The target is an isochorismatase-like domain-containing protein.

Target sequence: MSADRQYKVRHRTPDAKQAAVLVIDMQEYFRGIAGPIIPAMQLTIATCRDAGIPVIYTRHAHKSPSDYGMLGEWWPDVIHDGTPEAELLPEVNKQNEDKLIHKHTYSAFYGTDLERFLKEQGKTEVIVTGVMTNLCCETSAREAFVRGFRVFFSSDATATSAEDLHLATLENMAYGFAYLVDCKTLKASLS

Starting minibinder sequence: GIPMFVYHLGENGEKQYEAMEELYALDSATEPISDALIEKYAAESNASPRVFRERLERFIAENR

Backbone model:
Amino acid sequence: MSADRQYKVRHRTPDAKQAAVLVIDMQEYFRGIAGPIIPAMQLTIATCRDAGIPVIYTRHAHKSPSDYGMLGEWWPDVIHDGTPEAELLPEVNKQNEDKLIHKHTYSAFYGTDLERFLKEQGKTEVIVTGVMTNLCCETSAREAFVRGFRVFFSSDATATSAEDLHLATLENMAYGFAYLVDCKTLKASLS
Amino acid sequence: GIPMFVYHLGENGEKQYEAMEELYALDSATEPISDALIEKYAAESNASPRVFRERLERFIAENR
């Protein structure tokens, strides 16, 4: 059976005045899955910057066992703060003025100042990009939705370890949480 | 056990793990693993050389 989309994809593009883009966990730890999406990610970031959309990065890392939570139980290790694995990929071109969210769980919102930052900047829309599609990206998108943000989920600037996991997330996002976008559609709409 | 990155990095995680098993199995009692080999295997598995070396060092420590 082919992996056809049964759910109607809703069409909408972000409002440049209302949107921020999340670049989730594009770190050296994830280079093995992040490498292939770097061109789409770079175009997405550049498109957003040119449109005046704030670019917000997250960095997932753990300082001590006290912050592991269930991730320490579920996975055999964690990404340790201060190690090469925790460093952002240079290819995502973070600028000094860009907001950096440090997090230690899947959600970019849980236990962080992300929601406060977005509201203080007058942002009501979030564009979700990064890794892993079905973990940190999906969790953050679902949380943004329940917090009242309009969510755009990138189909080509997100990645995970397996295609079926990626496609399953896209189906669930399109069904009830987000408008799917890609880097070409974003460029066409935000130019 | 199986390192965390194998779960998360798909084919590239598998390639890294296989490379580390190969390097560990080499009779390296006489020589340290060269920077050239680190560069080669890191590139083949989409890892930076610094990260690959760190993972290899952890693998070696866990297996003796």

All structures and effects on binding described here are computed, not measured in an experiment.

What happens when the binder takes Phe5Trp and Leu26Lys together? Phe5, in the first helix, rests against the target's Tyr29 and makes a backbone hydrogen bond to it. Leu26, in the second helix, has no lasting contact with the target.

Prediction: The pair improves predicted binding, and this variant becomes the parent sequence for the next step. Trp5 keeps both interactions with Tyr29, while Lys26 stays out of the interface. The larger ring may cover Tyr29 better, or lysine may suit the binder's own surface, but neither change can be credited alone.

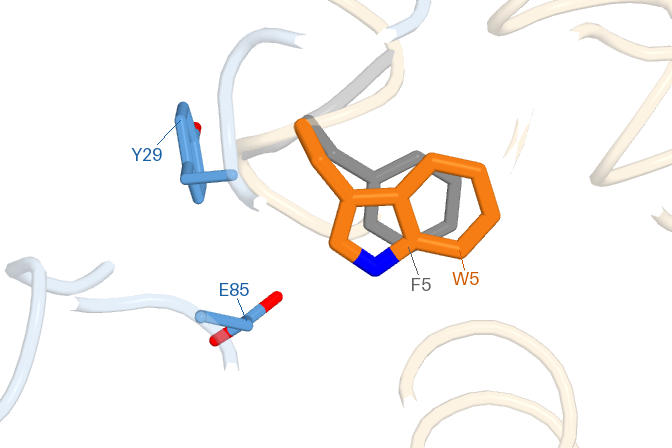
Phe5Trp beside target Tyr29 and Glu85, with the old side chain in gray, the new one in orange and target residues in blue. Each close-up shows one of several predicted models, with close polar atoms joined by dashes; the discussion ignores those that don't recur across predictions.

How does the binder respond to Met4Thr with Val51Gln? Met4 nestles among the target's Tyr29, Trp75, Pro76, Asp77 and Val78. Val51, in the fourth helix, lies against target Pro84 and Glu85.

Prediction: The variant ranks far worse and is dropped. It has no reliable placement on the target, so there are no new contacts to read. Threonine may be too short for methionine's site, and glutamine too long and polar for valine's.

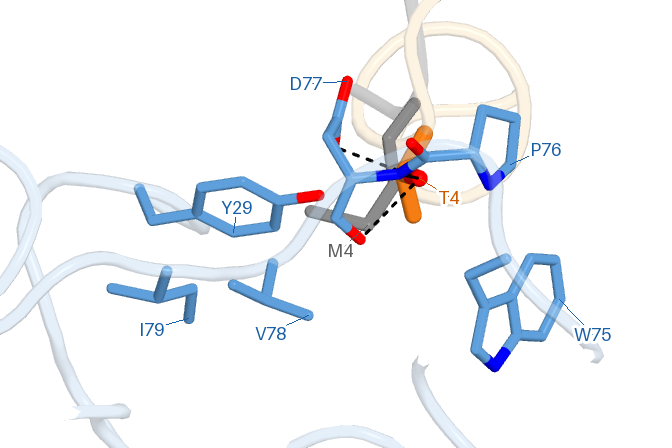
Met4Thr among target Tyr29 and the stretch from Trp75 to Ile79.

What does Ser45Lys do? This serine, in the binder's third helix, only grazes the target's Gly32.

Prediction: Predicted affinity decreases sharply, and the parent sequence stays. The binder's position becomes uncertain, a result that the serine's faint contact does not explain.

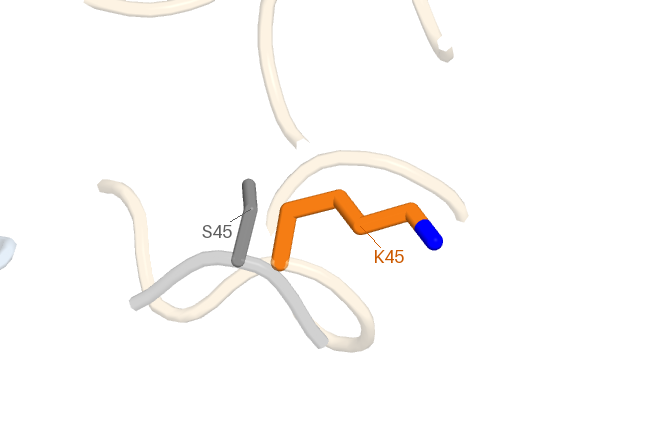
Ser45Lys, with no target residue near enough to be drawn.

What about Ile2Leu combined with Met4Trp? Ile2, in the binder's opening loop, brushes target Pro76, while Met4 sits between target Tyr29 and the loop from Trp75 to Val78.

Prediction: This pair scores far below the parent sequence and is discarded. No convincing complex forms in the model. The bulky tryptophan seems the likelier cause, given how little Ile2 touches, although this step cannot separate the two.

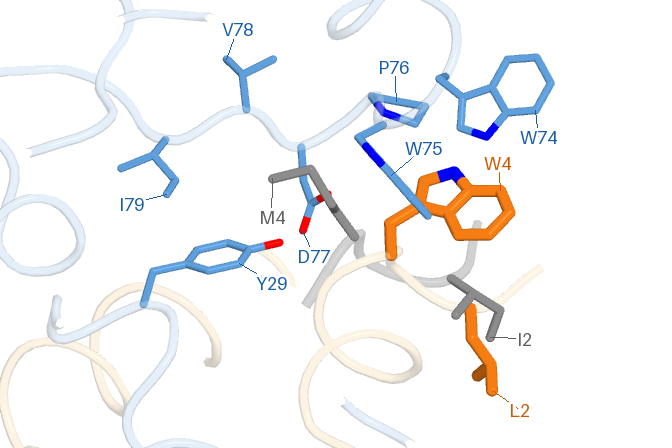
Met4Trp and Ile2Leu, with target Tyr29 and residues Trp74 to Ile79.

How does His8Leu fare? From the binder's first helix, His8 hydrogen bonds to target Tyr29 and presses against that residue, Trp75 and Met132.

Prediction: The change is predicted to be very harmful, so histidine stays. The variant finds no dependable orientation on the target. Leucine might seem at home among aromatic rings and a methionine, but it offers neither a hydrogen bond nor a flat ring, and the site probably depends on one or both.

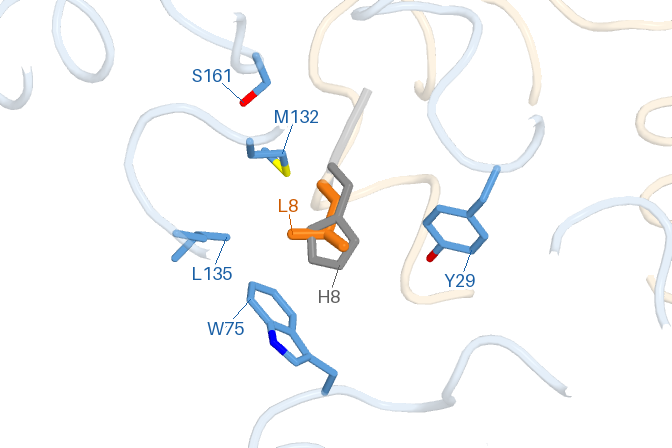
His8Leu with target Tyr29, Trp75, Met132, Leu135 and Ser161.

What does Met4Trp do by itself? The binder keeps Ile2 this time, and only the methionine touching target Tyr29 and Trp75 to Val78 is replaced.

Prediction: Alone, it also ranks far worse and is set aside. The binding mode is again unresolved, showing that tryptophan is enough to do the damage without Ile2Leu. Its rigid double ring likely cannot fit where a slender, flexible chain does.

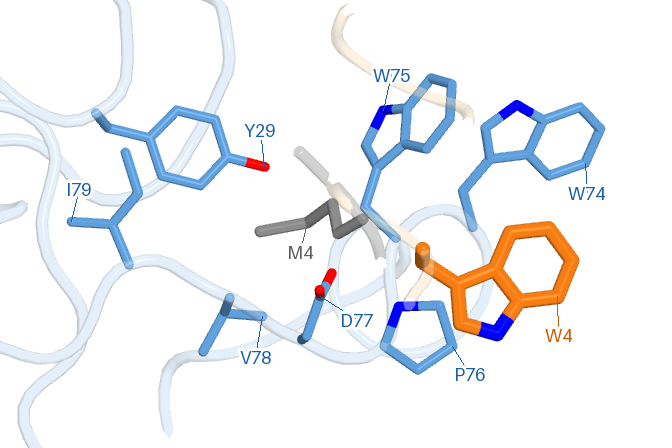
Met4Trp next to target Tyr29 and the segment from Trp74 to Ile79.

What is the effect of Ser48Trp? Ser48 lies in the loop before the binder's fourth helix, in glancing contact with target Glu28 and Arg31.

Prediction: It is predicted to impair binding severely and is not kept. The model cannot place this variant with confidence. One possible reading is that there is room here for a small polar group but not for a large ring.

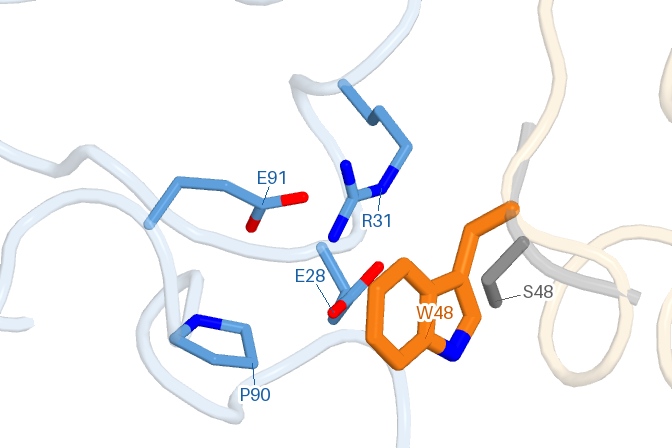
Ser48Trp, overlaid on the earlier design's pose, near target Glu28, Arg31, Pro90 and Glu91.

What follows from Arg55Trp? Arg55, on the binder's fourth helix, forms a salt bridge with target Glu85 and a hydrogen bond to the backbone of target Tyr29.

Prediction: The variant scores far below the parent sequence, which carries on unchanged. No clear bound arrangement emerges. Arginine's charged tip appears to tie two parts of the target surface to the binder, and neutral tryptophan cannot reproduce that link.

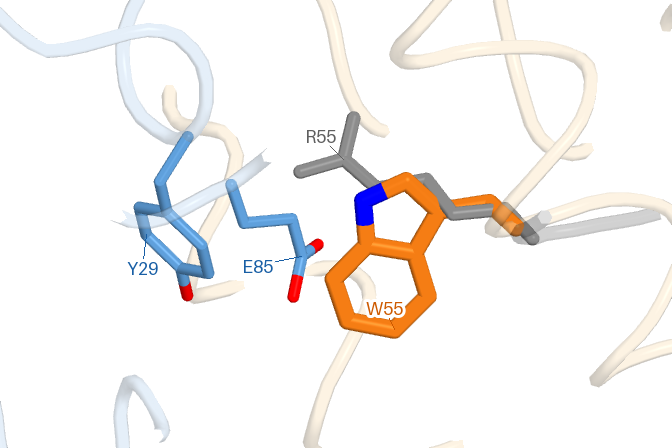
Arg55Trp, superimposed on the earlier design's pose, with target Tyr29 and Glu85.

How does Met4Phe compare? It puts a single aromatic ring where the binder's methionine meets target Tyr29 and the Trp75 to Val78 loop.

Prediction: Here too, predicted affinity decreases steeply, and Met4 is retained. The complex is too uncertain to assign contacts. Phenylalanine is smaller than tryptophan but still broad and stiff, which suggests that being hydrophobic is not enough at this site.

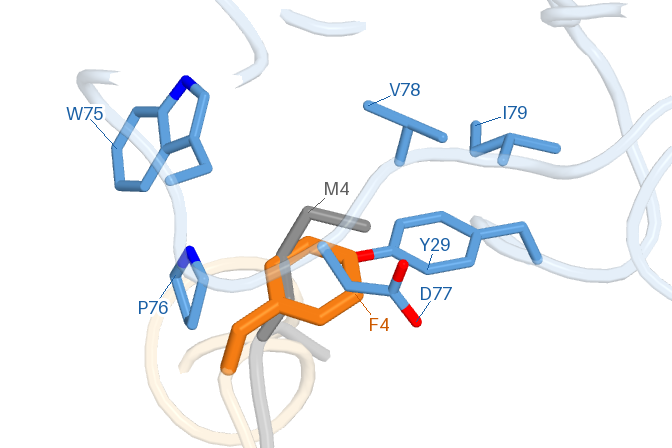
Met4Phe, laid onto the earlier design's pose, with target Tyr29 and Trp75 to Ile79.

And Met4Ile? This swaps the binder's methionine, with its contacts to target Tyr29 and Trp75 to Val78, for a nonpolar side chain of similar volume.

Prediction: Isoleucine ranks far worse and is rejected, with no settled position for the binder. Threonine, tryptophan, phenylalanine and isoleucine all branch or carry a ring, so methionine's unbranched reach may be what matters. Threonine, though, appears only alongside another change.

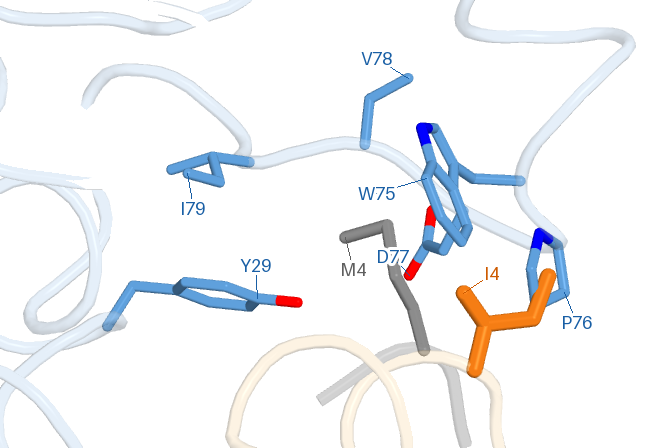
Met4Ile, placed on the earlier design's pose, among target Tyr29 and Trp75 to Ile79.

What happens with Glu54Trp? Glu54, in the binder's fourth helix, leans on target Pro84. In the starting model it also lies near target Glu85, another negative charge.

Prediction: Predicted affinity increases, and Trp54 joins the parent sequence. Its ring spreads across target Thr83, Pro84 and Glu85. Elsewhere, binder Val51 gains contact with target Glu28, binder Arg55 settles against Glu85, and binder Arg58 forms a salt bridge with target Asp77. The benefit plausibly comes from both removing a charge repulsion and covering more surface, which may seat the whole helix better.

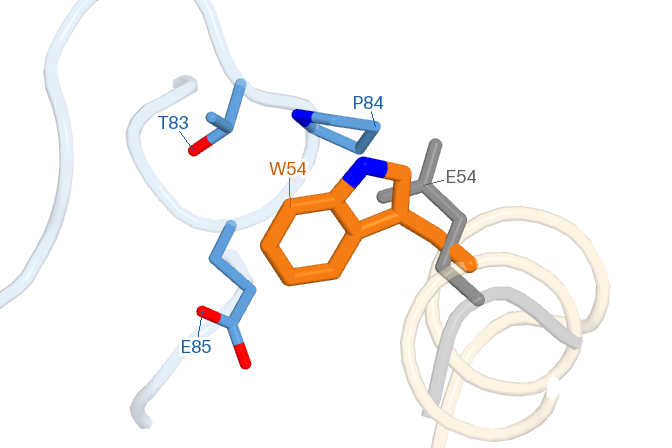
Glu54Trp with target Thr83, Pro84 and Glu85.

What do two lysines, Ile2Lys and Arg50Lys, do to the binder? Ile2 skims target Pro76. Arg50, in the fourth helix, rests on target Pro84 and makes a salt bridge with target Glu87.

Prediction: The pair is predicted to be harmless, ranking about the same, and the parent sequence is kept. Lys2 still only skims Pro76, Lys50 preserves both of arginine's interactions, and binder Ser48 picks up a hydrogen bond to target Glu28. Either long, positive side chain seems able to serve at position 50.

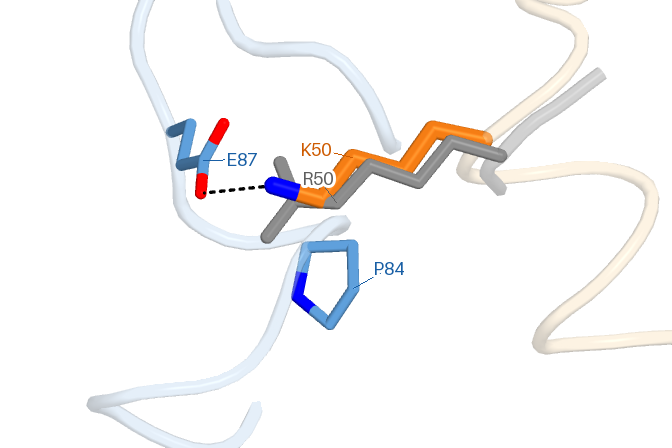
Arg50Lys beside target Pro84 and Glu87.

How do Leu9Lys and Arg55Asn play out together? Leu9, in the binder's first helix, touches target Phe30 and Ile33. Binder Arg55 lies along target Glu85, pairs with its charge and hydrogen bonds to the backbone of target Tyr29.

Prediction: The combination scores far below the parent sequence and goes no further. It yields no trustworthy model of the interface. Lysine brings a charge to a hydrophobic patch, while asparagine lacks arginine's length and charge, so either could be responsible.

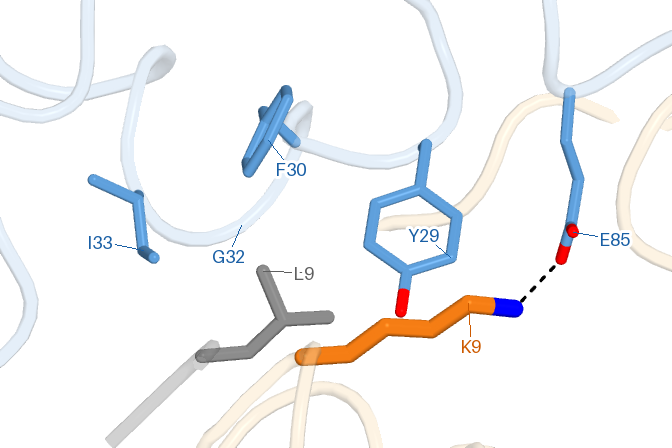
Leu9Lys with target Tyr29, Phe30, Gly32, Ile33 and Glu85.

Where does Asn46Ile lead? In the parent sequence, this binder loop residue makes only light contact with target Arg31 and Gly32.

Prediction: The change is predicted to impair binding greatly, and asparagine remains. The binder's placement becomes unreliable, which such light contacts do not readily explain. In the starting model, however, Asn46 and Gly32 share a backbone-to-backbone hydrogen bond. Asparagine tolerates backbone angles that isoleucine disfavors, so the shape of the loop may be at stake.

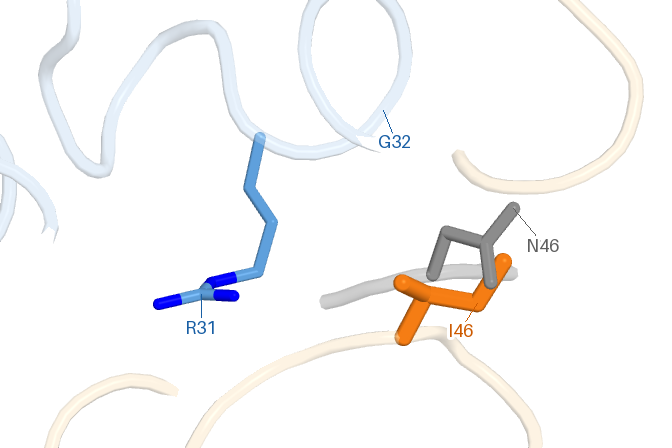
Asn46Ile next to target Arg31 and Gly32.

What comes of pairing Leu9Phe with Arg58Lys? Binder Leu9 sits against target Phe30 and Ile33, and Arg58, on the fourth helix, makes the salt bridge to target Asp77.

Prediction: Although one position stays hydrophobic and the other positive, the variant ranks far worse and is abandoned. It has no well-defined bound position. Phenylalanine may crowd the patch, or the shorter lysine may reach Asp77 poorly. Both changes to Leu9 come with a partner, so its own role remains an inference.

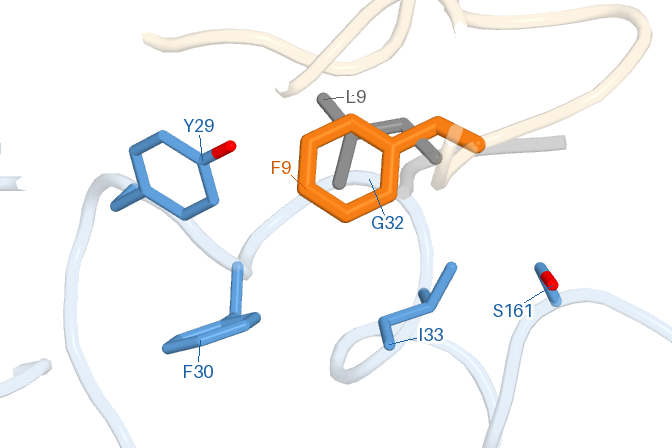
Leu9Phe with target Tyr29, Phe30, Gly32, Ile33 and Ser161.

What if the binder takes Pro3Ser and Tyr7Asn? Pro3, just ahead of the first helix, makes slight contact with target Pro76, while Tyr7, within that helix, lies against the same proline.

Prediction: Together they are predicted to be highly harmful, and neither is adopted. The model gives no firm picture of the complex. Aromatic rings stack well on proline, which asparagine is unlikely to match, and losing the rigid Pro3 could also loosen the start of the helix.

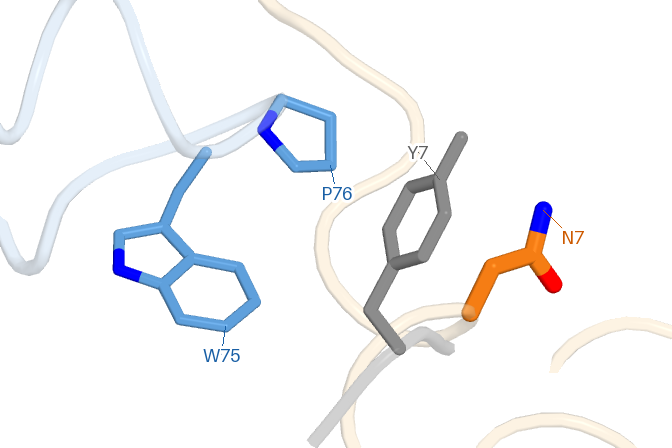
Tyr7Asn beside target Trp75 and Pro76.

What difference does Ser34Thr make? Ser34 sits in a binder loop and has no persistent contact with the target.

Prediction: The variant scores above the parent sequence and replaces it. Thr34 makes no regular contact with the target either, so the interface does not explain the gain. A subtle effect on the binder's own fold is possible.

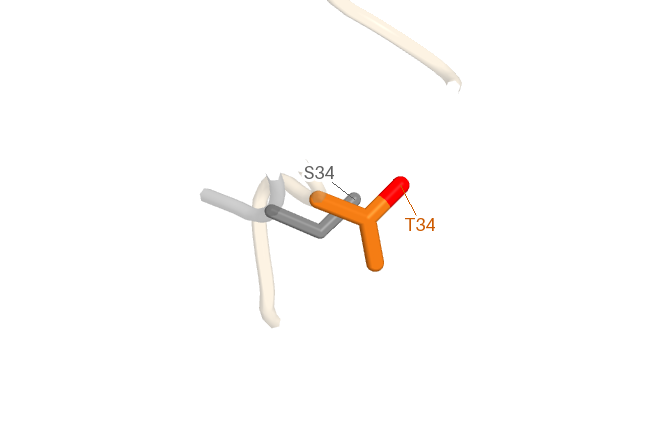
Ser34Thr, with no target residue close enough to appear.

The best design overall carries Phe5Trp, Leu26Lys, Ser34Thr and Glu54Trp. It ranks far better than the starting design, and its interface is predicted with confidence.

Final sequence: GIPMWVYHLGENGEKQYEAMEELYAKDSATEPITDALIEKYAAESNASPRVFRWRLERFIAENR

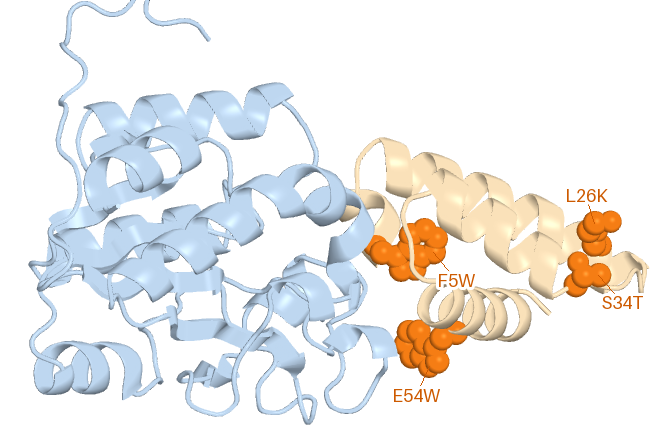
The final complex, with the target in pale blue, the binder in pale orange and the side chains that differ from the start as orange spheres.

For this target, the predictions favor a binder that holds on with two helices. The first surrounds target Tyr29 and its neighbors. It does best with a flexible methionine at position 4 against the target's Trp75 to Val78 loop, and a histidine at 8 that both packs and hydrogen bonds. The best design also has aromatic rings at 5 and 7, meeting target Tyr29 and the Trp75 and Pro76 pair respectively, and leucine at 9 on target Phe30 and Ile33, though the evidence for these comes from paired changes. Nearby, binder Asn12 and Asn46 hydrogen bond to the backbone of target Gly32.

The binder's fourth helix faces an acidic surface around target Pro84. Here the predictions favor positive side chains: arginine or lysine at 50 for target Glu87, arginine at 55 for Glu85, and probably arginine at 58 for Asp77. Between them, a compact valine at 51 and a broad tryptophan at 54 cover the proline.

The same predictions argue against a negative charge at binder position 54, rings or branched side chains at 4, and trading the polar interactions of His8 or Arg55 for hydrophobic bulk. They also favor leaving Ser45, Asn46 and Ser48 small and polar, since even at the edge of the interface the larger replacements tried carry a heavy predicted cost.